# Reshaping a minibinder against a Streptomyces CHRD domain-containing protein

The surface this binder covers is a stretch of β-strands and adjoining loops on a CHRD domain-containing protein from Streptomyces. The binder is helical and 69 residues long. Every structure and effect described here is computed, with a score for the predicted interface standing in for measurement.

Target: MIFGPRVGPVMLSIMQGVLMIKARLKASVAALAATVLFTGLSAGEAMAVPNSTKTFSLSGTYQGHTGYTEGYLYFYNRSVGITGTVKSNTTGCVQVVIAVHAGGRETDHQTRTACGRGTGTSTGFNYTASADIPGGADEVEINLAGLDGRGQIDAVITGGRYRP

Starting binder: QFDLWNIIAAYRLYREAQAKGGKEALRNKETREKIYSYLRKAYERYKDSDPQLAESVEKLYRKIEEEAQ

Computed backbone of the complex, before any changes:
Amino acid sequence: MIFGPRVGPVMLSIMQGVLMIKARLKASVAALAATVLFTGLSAGEAMAVPNSTKTFSLSGTYQGHTGYTEGYLYFYNRSVGITGTVKSNTTGCVQVVIAVHAGGRETDHQTRTACGRGTGTSTGFNYTASADIPGGADEVEINLAGLDGRGQIDAVITGGRYRP
Amino acid sequence: QFDLWNIIAAYRLYREAQAKGGKEALRNKETREKIYSYLRKAYERYKDSDPQLAESVEKLYRKIEEEAQ
């Protein structure tokens, strides 16, 4: 019984959800499917000239999580090329969370996770995010999060916002 | 595909409040309610589709309630 006398609307919604949903294996199928869907770039992307290029380099230590993510953002007319790496510098895991916004709404988001301090434990990414509206993306938001032992977000280490 | 924006925004606001005034800042009701508005949106999005992410929402909510006491 973890719900105190100050249960708010969030806790009421949580209780309704739990009562209606039987325990299921938490499937990472969406994450795997997203990775497969974004592993290739079209040949046209290799020939395109971006309207703008931004770099990101985010690192830090917070609440026992240490790591970094770094790379490049290529703003095209209706897409964003996103390439980089994420690395944990502890035995635990960090996760880069990348959201693309266009027309005042999120049009894409991806996560990539890296765990452990050893050589070869970084996770690389290279994909094209959709921003298929007139004017394309107006912002990319990148956050580096630390994960607990159950793979849940435990802290946000740092973040940045990038505009074309 | 999951929308993680609301859960990230809640964690960022929580960290900002702690940096400005520690646990005392979380006793401010307006500060908590701003964070809770993001948590409600995240919970509604994930409660049926990703219970583990919904547990992350519950984790932060309980942490803030405890720290605000």

Each trial makes replacements in the template, the best design so far. Target residues are labelled as such; all others are the binder's.

## Trial 1: D3H, I7A

D3 sits near the like-charged target E106 and makes a backbone hydrogen bond to target H109, while I7 grazes target I153. What do histidine and alanine do here?

Result: The pair is predicted to weaken binding. The model finds no reliable placement, so the cause is unclear.

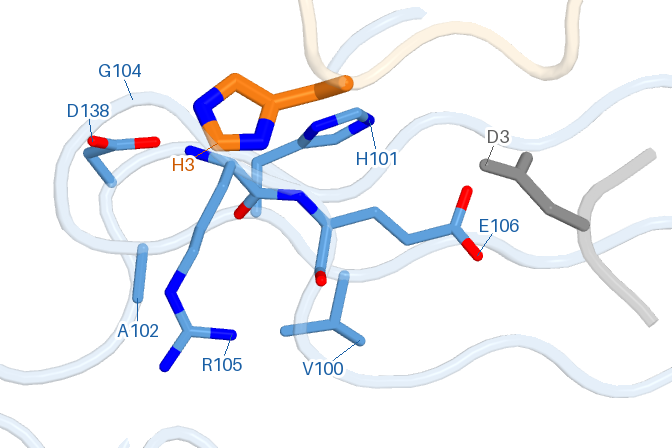
D3H near target H101 and E106, overlaid on the template's pose, with the old side chain gray, the new orange and target residues blue. Throughout, dashed lines are the polar contacts of just the one model drawn; the text follows the consensus of the predictions, so the two can differ.

## Trial 2: R15E, Y43K, D48Q

R15, in helix 1, rests on target Y62 and hydrogen-bonds to the backbone of target V156 and I157. Y43 and D48 have no lasting contact. Does reversing the charge at 15 matter?

Result: The prediction is essentially unchanged, and the template stays. E15 keeps only the ring contact. The binder shifts, losing R12's salt bridge to target E141 while R45 and Y46 reach target E106, so gains may offset losses.

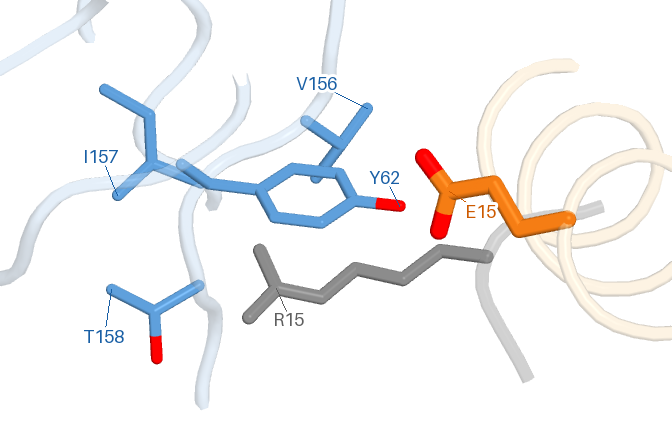
R15E beside target Y62, V156 and I157.

## Trial 3: R15L, R62E

Can leucine take over R15's ring contact and do without its hydrogen bonds, while the noncontacting R62 turns acidic?

Result: This variant comes out behind in the prediction, with no dependable pose. Leucine cannot make arginine's hydrogen bonds, but neither does E15, so that is an incomplete explanation.

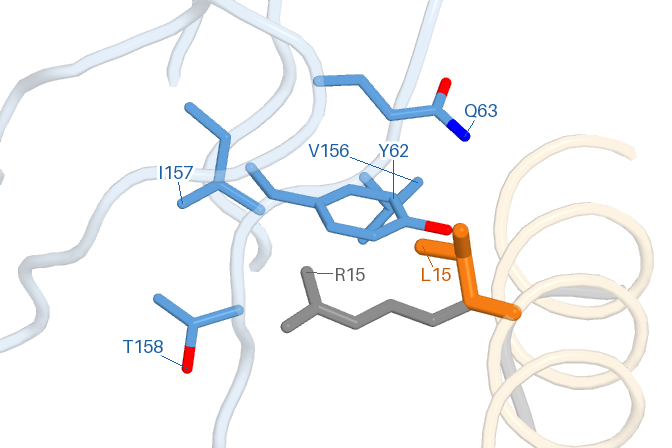
R15L overlaid on the template's pose, near target Y62 and I157.

## Trial 4: W5V, R15S, R32Q

W5 lies against target E141, R15 against target Y62, and R32 is off the interface. How do three smaller side chains fare?

Result: They are less likely to bind, by the model, which cannot settle on a pose. Shrinking two contact residues together may remove too much surface.

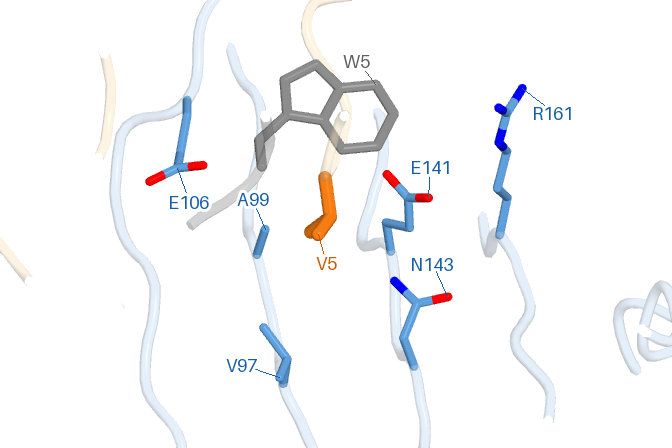
W5V near target E141 and R161.

## Trial 5: I8M, R15L, Q52W

I8 nestles among target V97, N143 and I153, R15 meets target Y62, and Q52 hydrogen-bonds to the backbone of target R150. Do hydrophobic replacements suit these sites?

Result: The design is inferior by the score and has no trustworthy pose. Lost polar contacts may contribute.

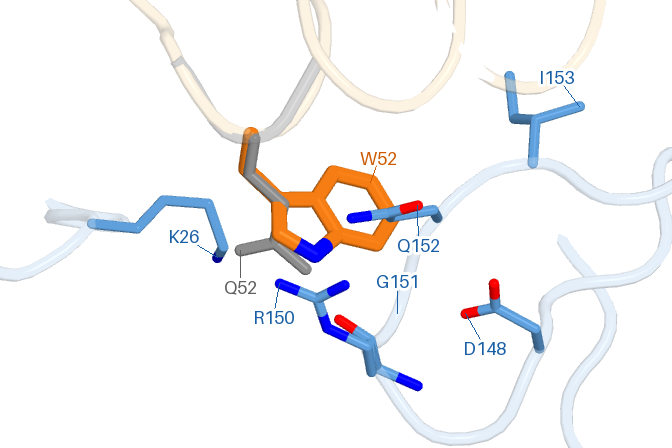
Q52W overlaid on the template's pose, near target R150 and G151.

## Trial 6: S56I, E65D

S56, in helix 4, brushes target Q152 and I153, while E65 makes no lasting contact. What follows from a branched side chain at 56 and a shorter acid at 65?

Result: The modelled interface deteriorates, leaving the placement uncertain. Isoleucine may crowd the target loop.

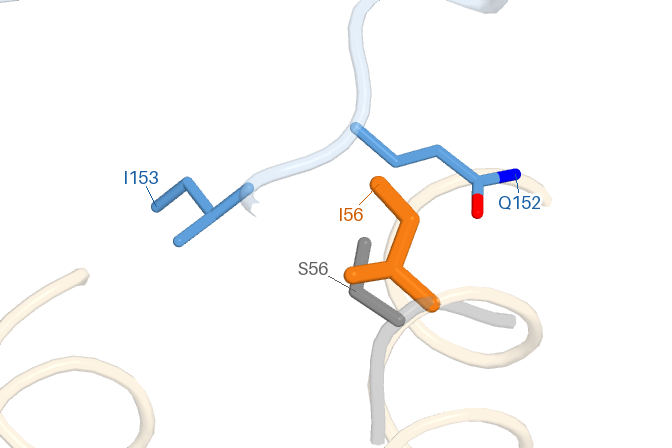
S56I overlaid on the template's pose, beside target Q152 and I153.

## Trial 7: L39Y, Y43F, S56D

L39 and Y43 are not yet tied to any target residue, and S56 skims target Q152 and I153. How do two aromatic replacements and an acid fare?

Result: Predicted binding weakens, and no convincing pose emerges. Aspartate may be poorly suited to the nonpolar target I153.

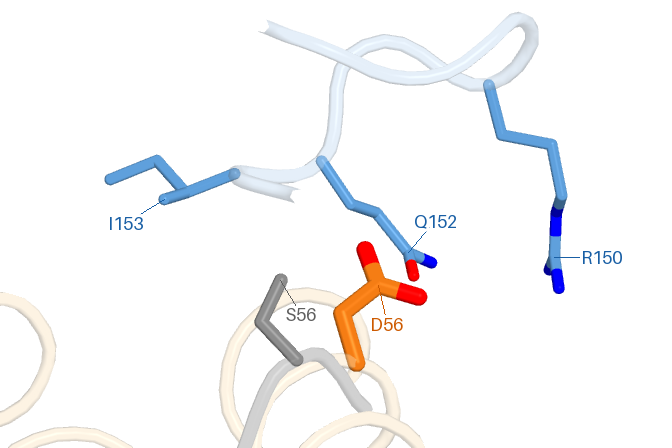
S56D overlaid on the template's pose, near target Q152 and I153.

## Trial 8: Y11K, Q18K, Q52L

Y11 lies along target residues 153–156 and hydrogen-bonds to the backbone of target I153. Q18 bonds to target Y62, and Q52 to the backbone of target R150. Can two lysines and a leucine substitute?

Result: The variant falls behind in the prediction, without a reliable pose. Lysine probably copies tyrosine's flat surface poorly, though all three replacements disturb contacts.

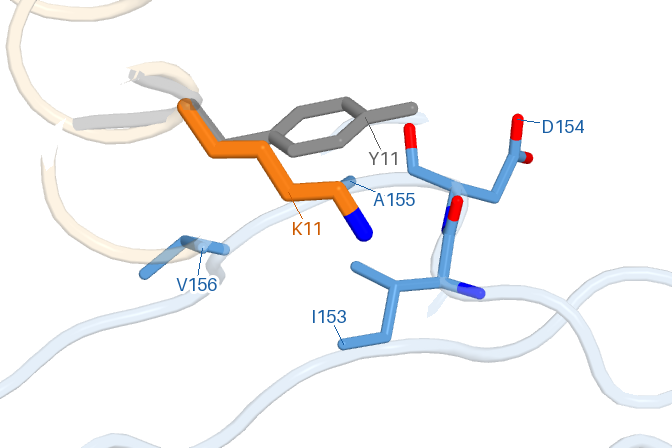
Y11K overlaid on the template's pose, along target I153 to V156.

## Trial 9: R12Y, E55G

R12 forms a salt bridge with target E141 but sits near the positive target R161. E55 pairs with target R150 and hydrogen-bonds to target Q152. What happens without these charges?

Result: The modelled interface improves greatly, and this becomes the template. Y12 rests on target V156 and bonds to the backbone of target G159, while G55 only grazes target Q152. The binder shifts, bringing R45 and Y46 to target E106 and Y46 against target H109. Losing the side chain at 55 may let helix 4 settle, though neither replacement is tested alone.

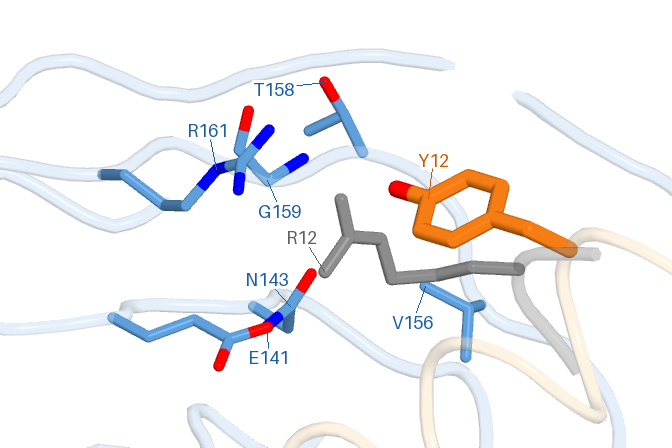
R12Y near target V156, G159 and R161.

## Trial 10: D3G, W5E, A68V

D3 now brushes target E106, W5 lies across target E141 and R161, and A68 is off the interface. How do glycine, glutamate and valine compare?

Result: The combination is predicted to weaken binding. In the shifted pose, E5 sits near target E141, so repulsion may replace ring packing in this arrangement.

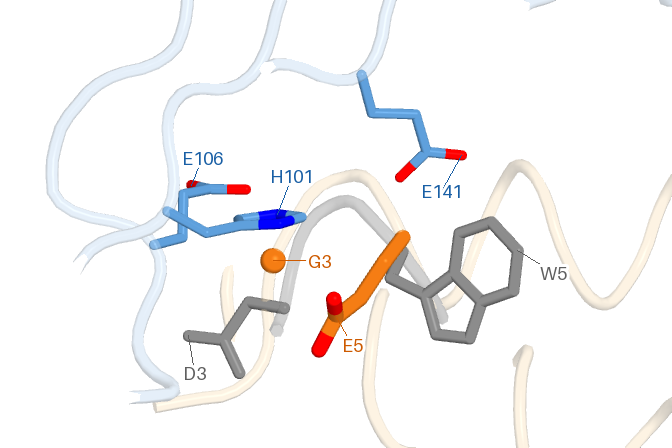
W5E and D3G near target E106 and E141, with the template overlaid on the new pose.

## Trial 11: F2Q, L4V, G55E

F2 covers target H101, G104 and R105. L4 meets target V97 and A99, with a backbone hydrogen bond to target E106, and G55 skims target Q152. What comes of changing the N-terminal contacts while restoring E55?

Result: The design is far inferior by the score. The binder moves, Q2 disengages, V4 makes only glancing contacts and E55 presses against target Q152. Poorer N-terminal packing or renewed bulk at 55 could be responsible.

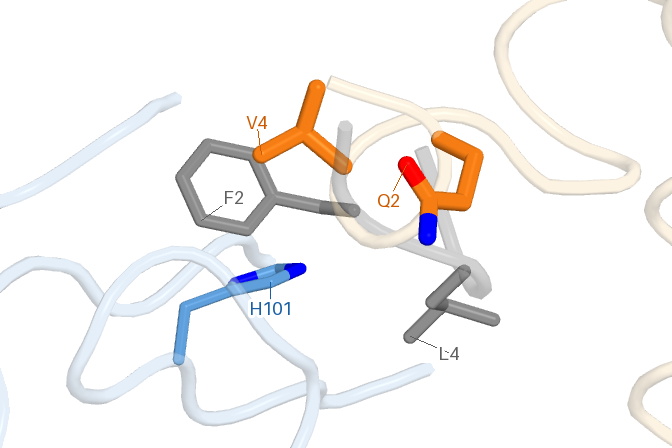
L4V and F2Q near target H101, with the template overlaid on the new pose.

## Trial 12: F2L, R15I, K59A

F2 rests on target H101 and R15 on target Y62, while K59 forms salt bridges with target D148 and D154. Can aliphatic side chains do these jobs?

Result: The variant is much less likely to bind, by the model, and its placement is unresolved. Alanine leaves the acidic pair without its lysine, one plausible cost.

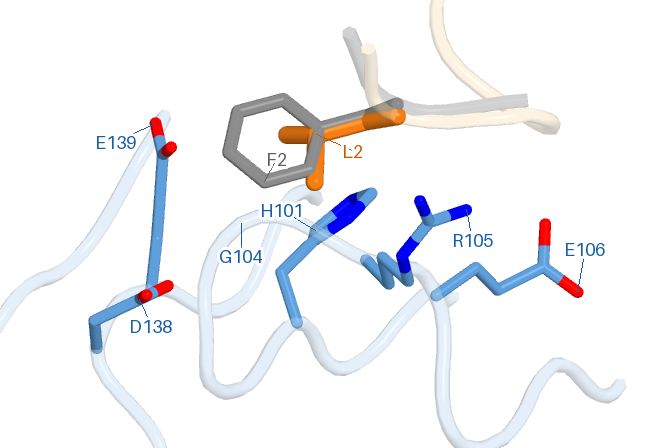
F2L overlaid on the template's pose, near target H101, G104 and R105.

## Trial 13: W5E, Y11F, Y12R

W5 covers target E141 and R161. Y11 and Y12 both touch target V156, and bond to the backbone of target I153 and G159, respectively. How much do the tryptophan and the hydroxyls matter?

Result: The modelled interface deteriorates. In a shifted pose, F11 and R12 keep packing but lack those hydrogen bonds, and E5 neighbours target E141. Either feature could contribute.

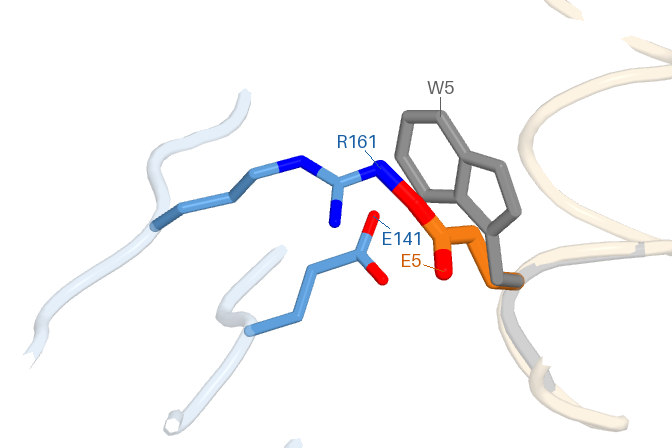
W5E near target E141 and R161, with the template overlaid on the new pose.

## Trial 14: Y11L, L53N, S56K

Y11 and S56 both hydrogen-bond to the backbone of target I153, and L53 brushes target H109 and I153. Do leucine, asparagine and lysine fit around this loop?

Result: Predicted binding weakens sharply, with no credible pose. Leucine lacks the hydroxyl, and lysine is probably too long for serine's place.

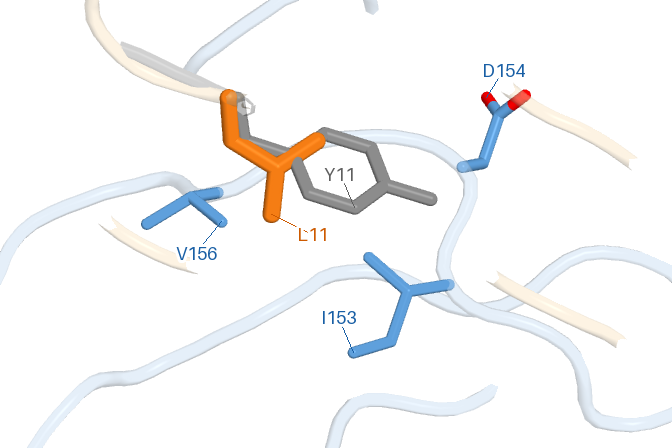
Y11L overlaid on the template's pose, beside target I153 and V156.

## Trial 15: F2Y, I8L, D50P

F2 lies over target H101, I8 touches target N143, and D50 hydrogen-bonds to target H109. What do two conservative replacements and a loop proline do?

Result: They come out far behind in the prediction. L8 keeps its contact, but Y2 and P50 disengage, and the shift pulls Y46 from target E106 and H109. Losing the contacts around target H109 may be the main cost.

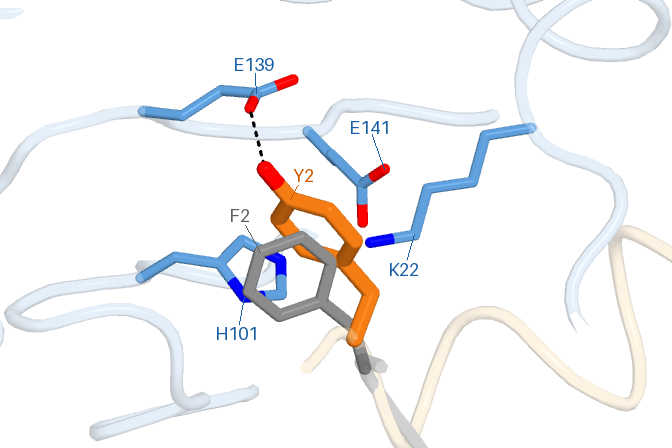
F2Y with target H101 and E141, the template overlaid on the new pose.

## Trial 16: R15M, Q52L, L53K

R15 meets target Y62 and nearby backbone, Q52 now bonds to the backbone of target G151, and L53 grazes target H109 and I153. How does reshuffling their polarity work out?

Result: This design is inferior by the score. M15 keeps the ring contact, but L52 and K53 make only slight contacts. R45 and Y46 leave target E106 as the binder moves, a likely part of the loss.

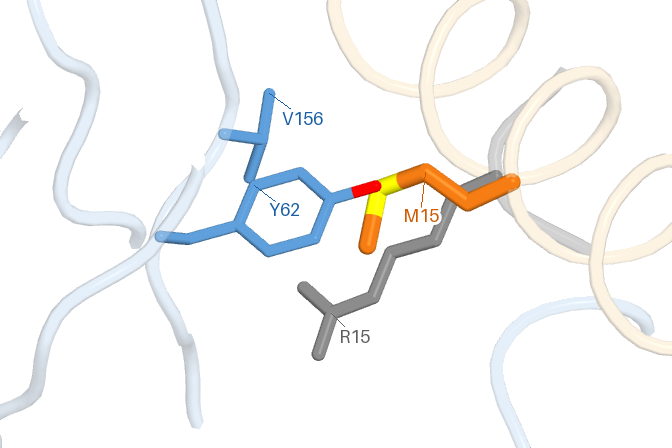
R15M near target Y62 and V156, with the template overlaid on the new pose.

## Trial 17: F2Q, L4V, W5E

F2 covers target H101, L4 meets target V97 and A99, and W5 spans target E141 and R161. What happens when all three shrink together?

Result: The combination is predicted to strengthen binding and becomes the template. Q2 and E5 have no lasting contact, V4 moves onto target H101 and R105, and N6 bonds to target E141. Each replacement appears in an earlier losing variant, so the gain may depend on the N-terminus rearranging as a whole. The contrast with trial 11 suggests that G55, E5 or both matter.

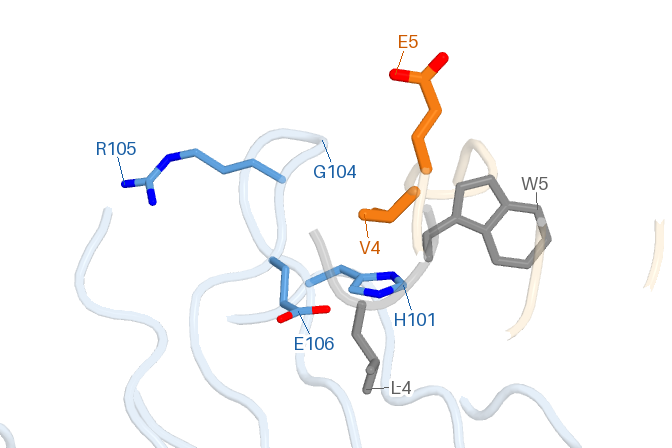
L4V and W5E near target H101 and R105, with the previous template overlaid on the new pose.

## Trial 18: V4L, S56W, E58V

V4 touches target H101 and R105, S56 fits against target Q152 and I153, and E58 is off the interface. Is there room for more hydrophobic bulk?

Result: The modelled interface deteriorates severely, and no reliable pose remains. Tryptophan probably crowds the loop, consistent with the other larger residues tried at 56.

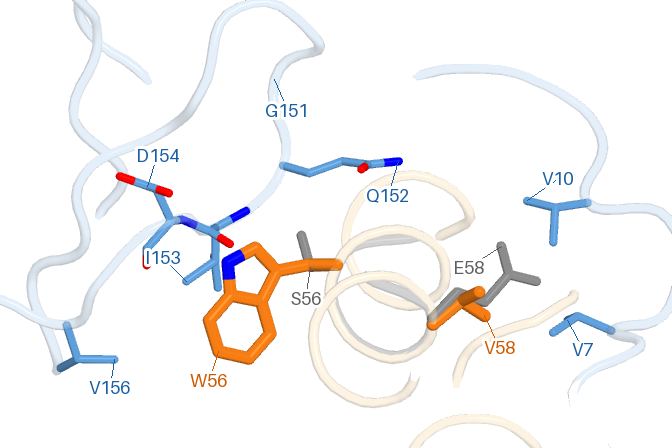
S56W and E58V overlaid on the template's pose, near target Q152 and I153.

## Trial 19: D3G, Y12R, Y36F

D3 now forms a salt bridge with target R161, Y12 touches target V156 and bonds to target N143, and Y36 grazes target I2. How do glycine, arginine and phenylalanine fare here?

Result: They come out ahead in the prediction and are kept. R12 and F36 make no lasting contact, and G3 only brushes target E106. V4 moves onto target V97 and A99 and gains a backbone hydrogen bond to target E106. Glycine's flexibility may permit this, although D3G accompanies a loss in trial 10, with different neighbours.

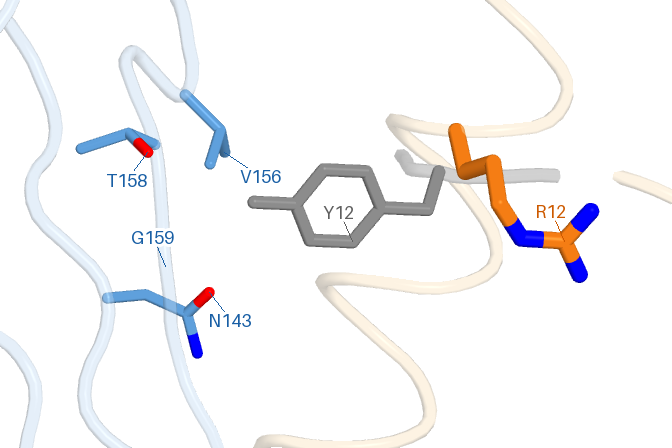
Y12R near target N143 and V156.

## What this target wants

The best design comes from trial 19 and is far superior to the start by the score, with a confidently predicted interface. It carries F2Q, D3G, L4V, W5E, Y36F and E55G, while position 12 is arginine again.

Final binder: QQGVENIIAAYRLYREAQAKGGKEALRNKETREKIFSYLRKAYERYKDSDPQLAGSVEKLYRKIEEEAQ

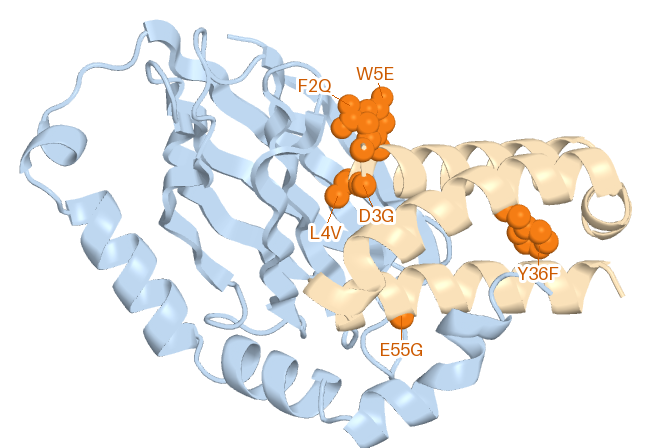
The final complex, with the target pale blue, the binder pale orange and side chains that differ from the start as orange spheres.

The predictions favor hydroxyl-bearing residues at the backbone of target I153: tyrosine at 11 and the small serine at 56. Every variant changing either loses, although always with other replacements alongside. They also favor keeping polar Q52 at target G151, positive K59 at target D148 and D154, and the hydrogen-bonding R45, Y46 and D50 around target E106 and H109.

On the strands, the preferred design uses aliphatic V4 against target V97 and A99, and I8 against target N143 and V156. R15 meets target Y62, though glutamate is tolerated there in one combination. L39, R40, Y43 and Y61 gather around target F3, a contact the trials do not test directly.

At the N-terminus, the predictions favor smaller residues in combination. E5 ends up paired with target R161 despite the nearby target E141, but accompanies losses while F2 and L4 remain. The predictions argue against bulk or charge at 56, proline at 50, restoring glutamate at 55 and stripping the polar groups from 11, 52 or 59.